The binder covered a mostly helical surface of a bacterial MarR family transcriptional regulator, where a hydrophobic patch lay among polar side chains, exposed loop backbone and several positive charges. It met this surface with two helices and the loop between them. Every structure here was predicted, and each effect reflects a computed assessment of the interface rather than a measurement.

Target sequence: MTERTRSLRAAGETWDEKPNPTGEAGNNGKNQDVIREFLWDLTSISVHLNDIRQFWAKALGISGPQWMILMAVADLDRGKGVPVKDVSTLLHVGQPFVTTQSKLLEKGGLLRRTSSKDDGRVVLMSLSEKASRQIRDLSSKQALLTRFLFSELESGELKDLADTISSLKKRLEKAGRRLAADI

Starting binder sequence: MLSLERRVQYSNMLRMFAEYVEAYREGRGGDEDDLAATAAIFAEWLRDELGATDEEILEVLRSILQ

Here is the predicted structure of the unmutated complex.
């Protein structure tokens, strides 16, 4: 048996959702249209963000995945280096891929890989001085892009948007686990 | 059947491997030996974590490396 036959609403309200207290048929139709458009907009945003990342990767002479690993290390490092596992989690990829690509970054002088003093099996990653300088050289272009993208939002509006997106991300992860459990 | 986590990882690794190959063709991200090592790691992951057969692995690699 290869097909699901159960409704997502089987056994009551399986999604922890509440009835809409205000919406009826008309509001439901308008909300569904807004939701569909919003979800297509997220898809388009992801495509364009990925294209922009290729631009930064080209500027450093590396691949897009290598750029993402550098950025993950830069964002996560608190002065003691970043375990491969933490980058793997952030990027949603298997650890062997991060390991292989980080070795290429080390070979190119952009990343340092060292063994943890607490556990010699753990590899910790940090940016080299070369990578820090090259990223700094891009910082004015990155700042111009960020201003262009977000200048029309006041800081309170940007925070509200970020909180909403973070909440949606968490709900999508929960929804994905529930759908997988039903299969 | 694969867990959702594995399916998400597969989708992302497929896209990232394709992006690595694109960079390689443009002269970035590593040489031919590095490409071979990266492809081998992706193939091993497909086999070990997803249970992919040799035929499935070859199909995936051909679709990206063609």
């Amino acid at each position: 048996m290869t097909e699901r036959t159960r409704s997502l609403r089987a056994a009551g309200e399986t999604w922890d959702e509440k009835p809409n207290p205000t919406g009826e048929a008309g509001n439901n139709g308008k909300n569904q249209d807004v939701i569909r458009e919003f979800l297509w907009d997220l898809t388009s945003i992801s495509v364009h963000l990925n294209d922009i990342r290729q631009f930064w990767a080209k500027a450093l002479g590396i691949s897009g995945p290598q750029w993402m690993i550098l950025m993950a290390v830069a964002d996560l490092d608190r002065g003691k280096g970043v375990p491969v596992k933490d980058v793997s989690t952030l990027l949603h990829v298997g650890q062997p891929f991060v390991t292989t690509q980080s070795k290429l970054l080390e070979k190119g002088g952009l990343l340092r890989r060292t063994s943890s003093k607490d556990d010699g099996r753990v590899v910790l990653m940090s940016l080299s001085e070369k990578a820090s300088r090259q990223i700094r050289d891009l910082s004015s272009k990155q700042a111009l892009l960020t201003r262009f993208l977000f200048s029309e939002l006041e800081s309170g509006e940007l925070k509200d948007l970020a909180d909403t997106i973070s909440s949606l991300k968490k709900r999508l992860e929960k929804a994905g686990r529930r759908l997988a459990a039903d299969i | 059947m694969l867990s959702l986590e594995r399916r998400v990882q597969y989708s992302n690794m497929l896209r990232m491997f394709a992006e690595y190959v694109e960079a390689y063709r443009e002269g970035r991200g590593g040489d031919e030996d590095d490409l071979a090592a990266t492809a081998a790691i992706f193939a091993e992951w497909l086999r070990d974590e997803l249970g992919a057969t040799d035929e499935e692995i070859l199909e995936v690699l051909r679709s990206i490396l063609q």

The first mutant, Gly30→Ile, changed a binder loop residue that made no lasting contact with the target. The calculation strongly disfavored it. The isoleucine only grazed target Ser63, while binder Arg28 lost its packing against target Ile62 and binder Gly29 lost its backbone hydrogen bond to target Gln66. The loop may have needed a backbone shape that glycine adopts more easily than a branched residue.

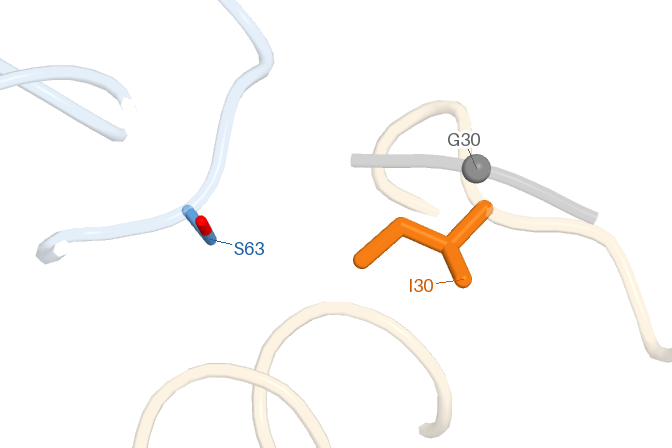
Gly30→Ile near target Ser63, with the old side chain gray, the new one orange and target residues blue. Each close-up shows one of several predicted models, with close polar atoms joined by dashes; some don't hold up in repeat predictions, and the text doesn't count them.

Glu19→Lys altered a residue in the binder's first helix that hydrogen-bonded to target Asn50 and Gln54 and rested against Pro65. This mutant was heavily disfavored, and the complex could not be modelled reliably. A positive charge may have been unwelcome here, although no contacts were available to test that idea.

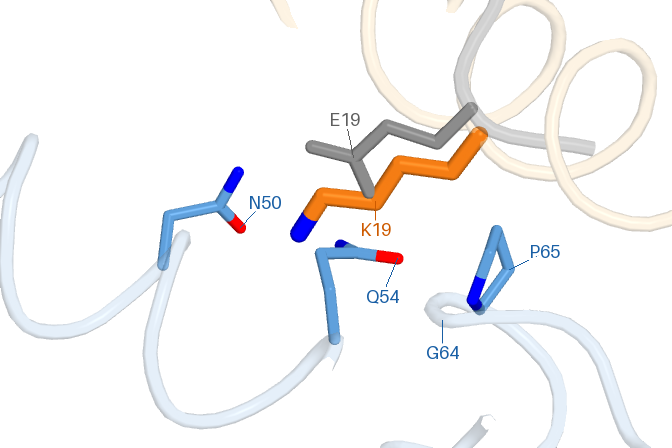
Glu19→Lys overlaid on the earlier pose, with target Asn50, Gln54 and Pro65.

Glu19→Gln + Ala23→Ser changed the same glutamate, along with an alanine that lay against target Ser63. The calculation had no preference between this mutant and the running best, still the starting design. Gln19 kept the contact with target Pro65 but neither hydrogen bond, and Ser23 bonded to the backbone of target Gly64. Binder Met16 and Tyr20 also gained packing. Either these gains offset the losses or the glutamate's bonds mattered little.

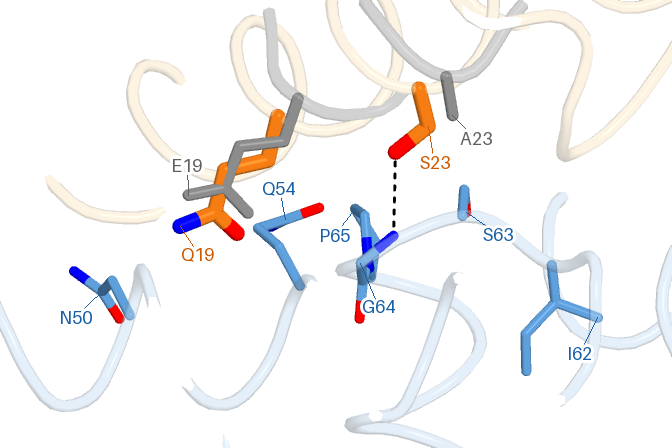
Glu19→Gln + Ala23→Ser with target Asn50, Gln54, Ser63, Gly64 and Pro65.

In Gln9→Met + Tyr20→Lys, both in the first helix, the glutamine had touched target His92 and Val93, and the tyrosine Gln101 and Leu104. The pair was sharply disfavored and gave no trustworthy binding geometry. Placing a charge against a partly hydrophobic surface was a plausible cause, but the two replacements could not be separated.

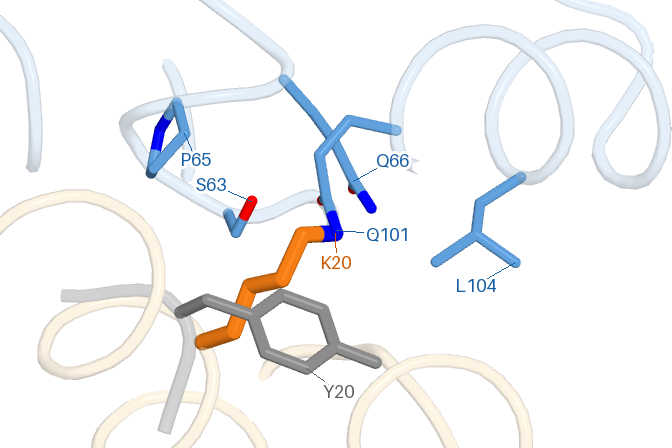
Tyr20→Lys overlaid on the earlier pose, with target Pro65, Gln101 and Leu104.

Arg28→Tyr replaced a loop residue that lay along target Lys58, Gly61 and Ile62 and hydrogen-bonded to the Ile62 backbone, despite sharing the lysine's positive charge. The calculation disfavored the change. Tyrosine still touched target Lys58 and Gly61 but lost its hold on Ile62, which apparently outweighed any relief from charge repulsion.

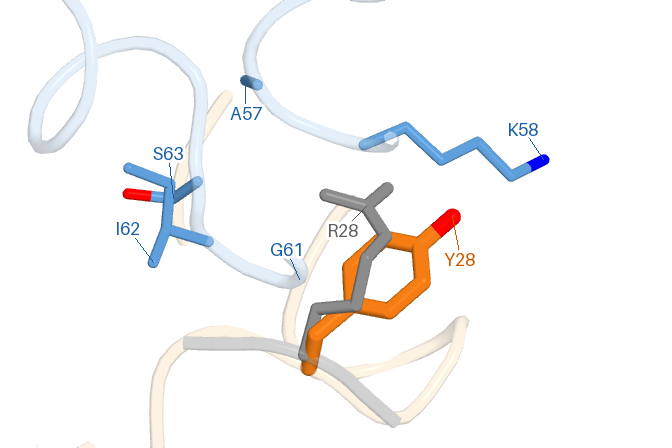
Arg28→Tyr with target Lys58, Gly61 and Ile62.

Ile41→Thr, in the second helix, changed a side chain that sat against target Pro96 and Thr100. It was favored and became the running best. Threonine kept both contacts and added a hydrogen bond to target Thr100. Being branched like isoleucine, it probably preserved the fit while giving the target's hydroxyl a partner.

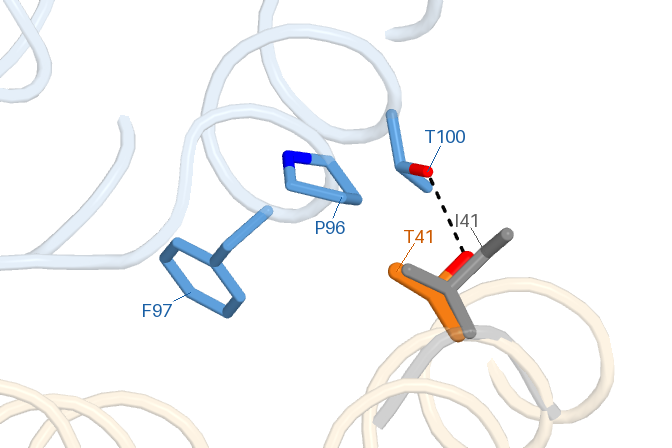
Ile41→Thr with target Pro96, Phe97 and Thr100.

Leu4→Tyr + Tyr20→Ile followed, on the Thr41 background. The leucine had touched target Gly176, and the tyrosine Gln101 and Leu104. The calculation favored this pair, and both replacements were carried forward in the new running best. Tyr4 reached target Gly176 and Arg177, while Ile20 met Pro65, Phe97 and Gln101. Binder Glu5 gained a salt bridge to target Arg177, though binder Asp31 lost one to target Lys107 and binder Met13 left target Gly94. A compact aliphatic side chain may have suited the proline and phenylalanine, but neither replacement was tested alone.

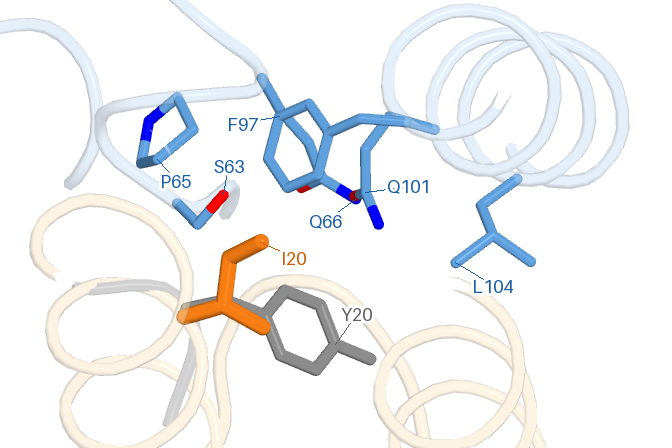
Tyr20→Ile with target Pro65, Phe97, Gln101 and Leu104.

Gly29→Phe + Thr38→Lys changed a loop glycine whose backbone hydrogen-bonded to target Gly61 and Gln66, and a second-helix threonine that bonded to Gln101. The mutant was strongly disfavored, with no dependable placement on the target. Either larger side chain could have crowded a close polar contact.

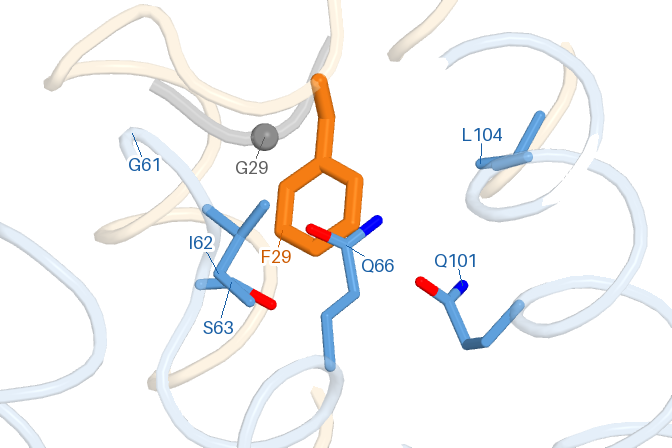
Gly29→Phe overlaid on the earlier pose, with target Gly61, Ser63 and Gln66.

Met1→Trp enlarged the binder's first residue, which only brushed target Ile183. The calculation was indifferent. Tryptophan found no stable contact, probably because the chain end was too loosely held to use the extra surface.

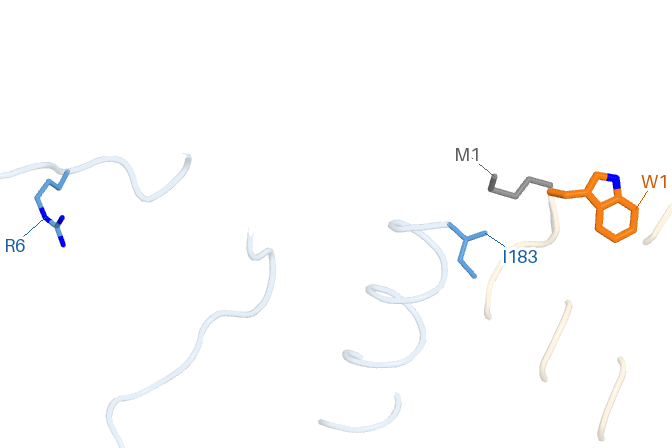
Met1→Trp with target Arg6 and Ile183.

In Tyr4→Phe + Ala37→Ser, the tyrosine had rested on target Gly176 and Arg177, and the alanine had just reached Thr100. The pair was neither favored nor disfavored. Both new residues kept those contacts, although binder Asn12 lost a hydrogen bond to the backbone of target His92. The tyrosine's hydroxyl appeared dispensable.

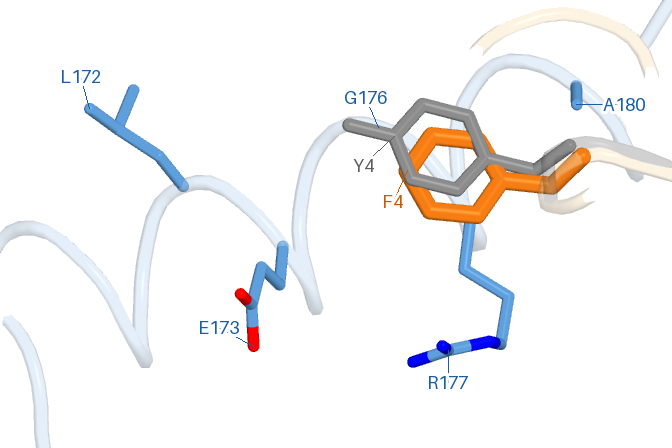
Tyr4→Phe with target Glu173, Gly176 and Arg177.

Arg7→Met + Arg15→Met removed two charges from the first helix. Arg7 had skimmed target Gly176 and Ala180, and Arg15 had hydrogen-bonded to Asn50. The result was level with the running best. Neither methionine stayed in contact with the target, while binder Glu5 gained packing against target Arg177. Both arginines seemed peripheral.

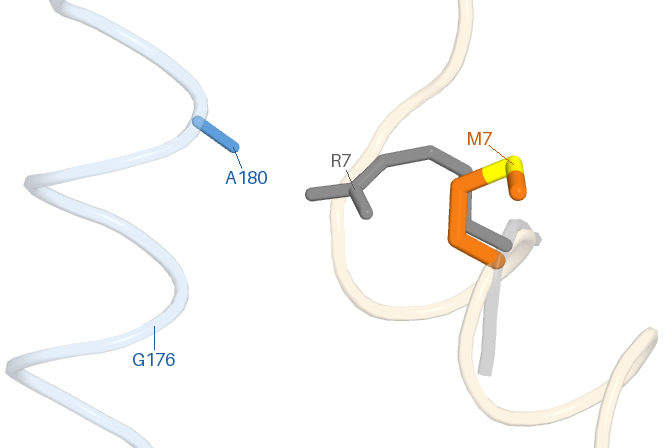
Arg7→Met with target Gly176 and Ala180.

Arg15→Lys changed the partner of target Asn50 on its own. The calculation registered little difference. Lysine lost the hydrogen bond and lay near the positive charge of target Arg53, again suggesting that little depended on this position.

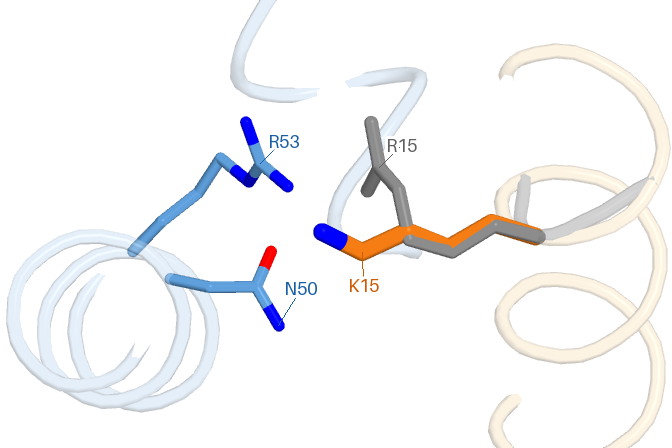
Arg15→Lys with target Asn50 and Arg53.

Tyr4→Gln took away the ring that lay against target Gly176 and Arg177. This mutant tied with the running best. Glutamine touched the same residues, and the salt bridge from binder Glu5 to target Arg177 disappeared without evident cost. Position 4 did not need to be aromatic, which hinted that Ile20 mattered more in the earlier gain.

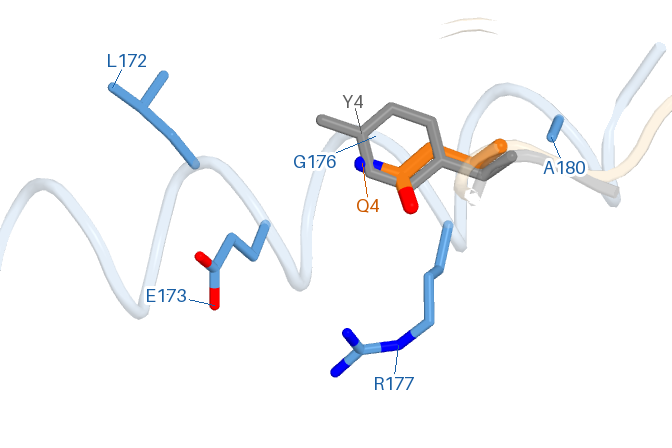
Tyr4→Gln with target Glu173, Gly176 and Arg177.

Glu5→Phe + Gln9→Val replaced the salt-bridge partner of target Arg177 and the glutamine lying against target His92 and Val93. The calculation disfavored the pair by a wide margin. Phe5 made no persistent contact, and Val9 touched only target Val93. Since the salt bridge had just proved expendable, the lost His92 contact or valine's poor helix propensity were likelier causes, though an exposed phenylalanine could also have contributed.

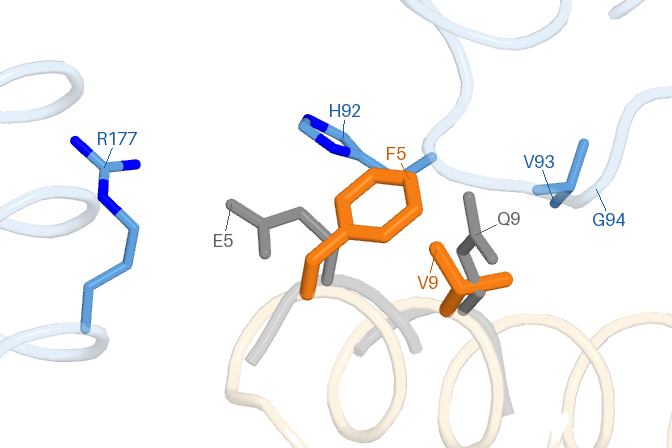
Glu5→Phe + Gln9→Val with target His92, Val93 and Arg177.

Met16→Phe changed a first-helix residue nestled among target Pro65, Val93 and Phe97. It left the calculated result essentially unchanged. The ring kept those contacts and also reached target Met68, but binder Glu19 lost its hydrogen bond to target Asn50. The patch seemed to accept a larger hydrophobic group without rewarding it.

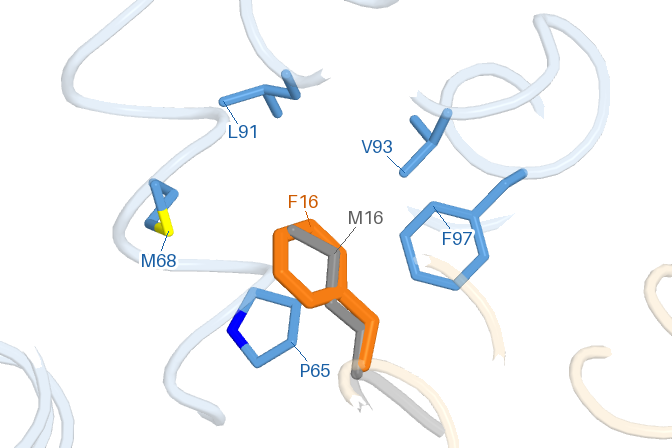
Met16→Phe with target Pro65, Met68, Val93 and Phe97.

Asn12→Ser shortened a side chain that hydrogen-bonded to the backbone of target Leu91 and His92. The calculation treated the two designs about equally. Serine kept only the bond to target His92, so a small polar residue was apparently enough.

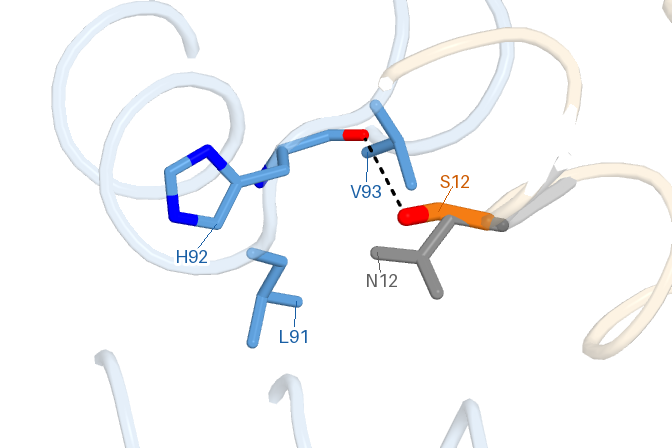
Asn12→Ser with target Leu91, His92 and Val93.

Ala37→Glu lengthened a second-helix residue in marginal contact with target Thr100. The effect was neutral. Glutamate lay more fully against the threonine but formed no hydrogen bond or salt bridge, as might be expected at a tolerant edge of the interface.

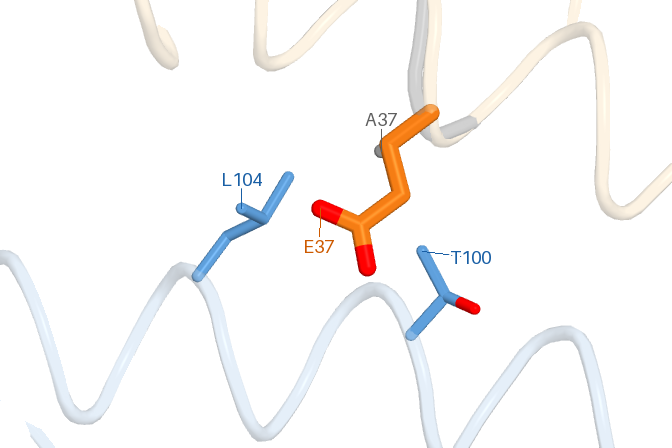
Ala37→Glu with target Thr100 and Leu104.

Met16→Glu put a charge where methionine had met target Pro65, Val93 and Phe97. It was disfavored by the calculation. Glu16 and binder Glu19 both formed salt bridges to target Arg53, but position 16 lost target Val93, and binder Asn12 lost its bond to the backbone of target Leu91. The new ion pairs probably could not repay the cost of a carboxylate beside a hydrophobic patch that had accepted both methionine and phenylalanine.

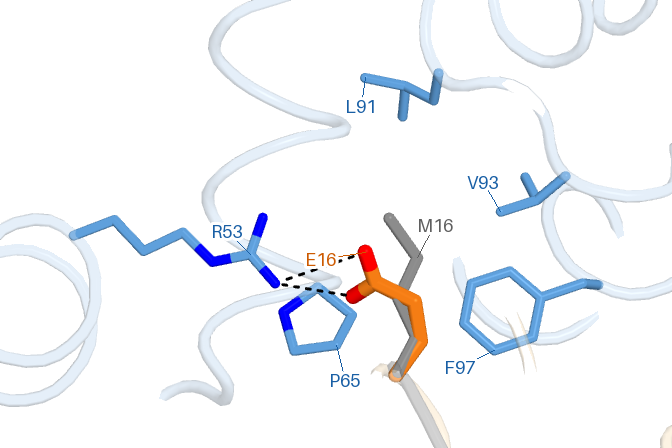
Met16→Glu with target Arg53, Pro65, Val93 and Phe97.

The best design overall carried Leu4→Tyr + Tyr20→Ile + Ile41→Thr. The calculation strongly favored it over the starting binder, and its interface was predicted with confidence.

Final binder sequence: MLSYERRVQYSNMLRMFAEIVEAYREGRGGDEDDLAATAATFAEWLRDELGATDEEILEVLRSILQ

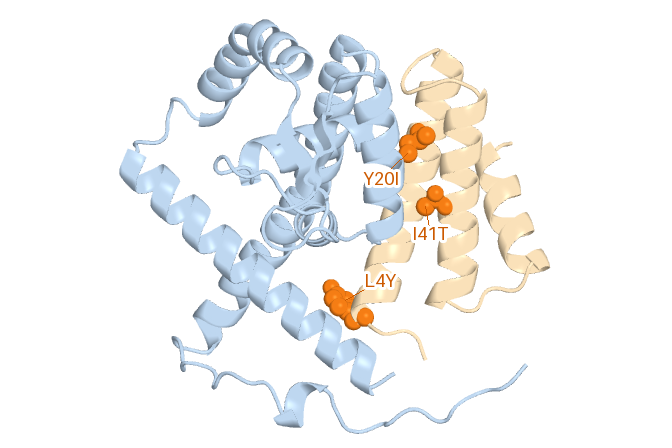
The final complex, with the target pale blue, the binder pale orange and side chains that differ from the start as orange spheres.

The predictions favored hydrophobic cover for target Pro65, Val93 and Phe97, supplied by methionine or phenylalanine at binder position 16 and probably helped by isoleucine at 20. At binder position 41 they preferred threonine, which could both fit against target Pro96 and hydrogen-bond to Thr100. They also favored keeping binder Arg28 and Gly30 in the loop that followed target Gly61 to Gln66. Binder Gln9, Gly29 and Thr38 looked prudent to retain, although they were changed only in disfavored pairs. Binder Met13 and Trp45 lay against the hydrophobic stretch from target Val93 to Phe97, and Asp34 paired with target Lys107, but these were never varied.

Binder positions 1, 4, 7, 12, 15, 23 and 37 tolerated the replacements tried, without predicted gain over the running best. The predictions argued against glutamate at binder position 16, lysine at 19 and possibly at 20, and bulky side chains in place of the loop glycines. On this surface they favored preserving hydrophobic packing and the fit to the target's backbone over adding salt bridges.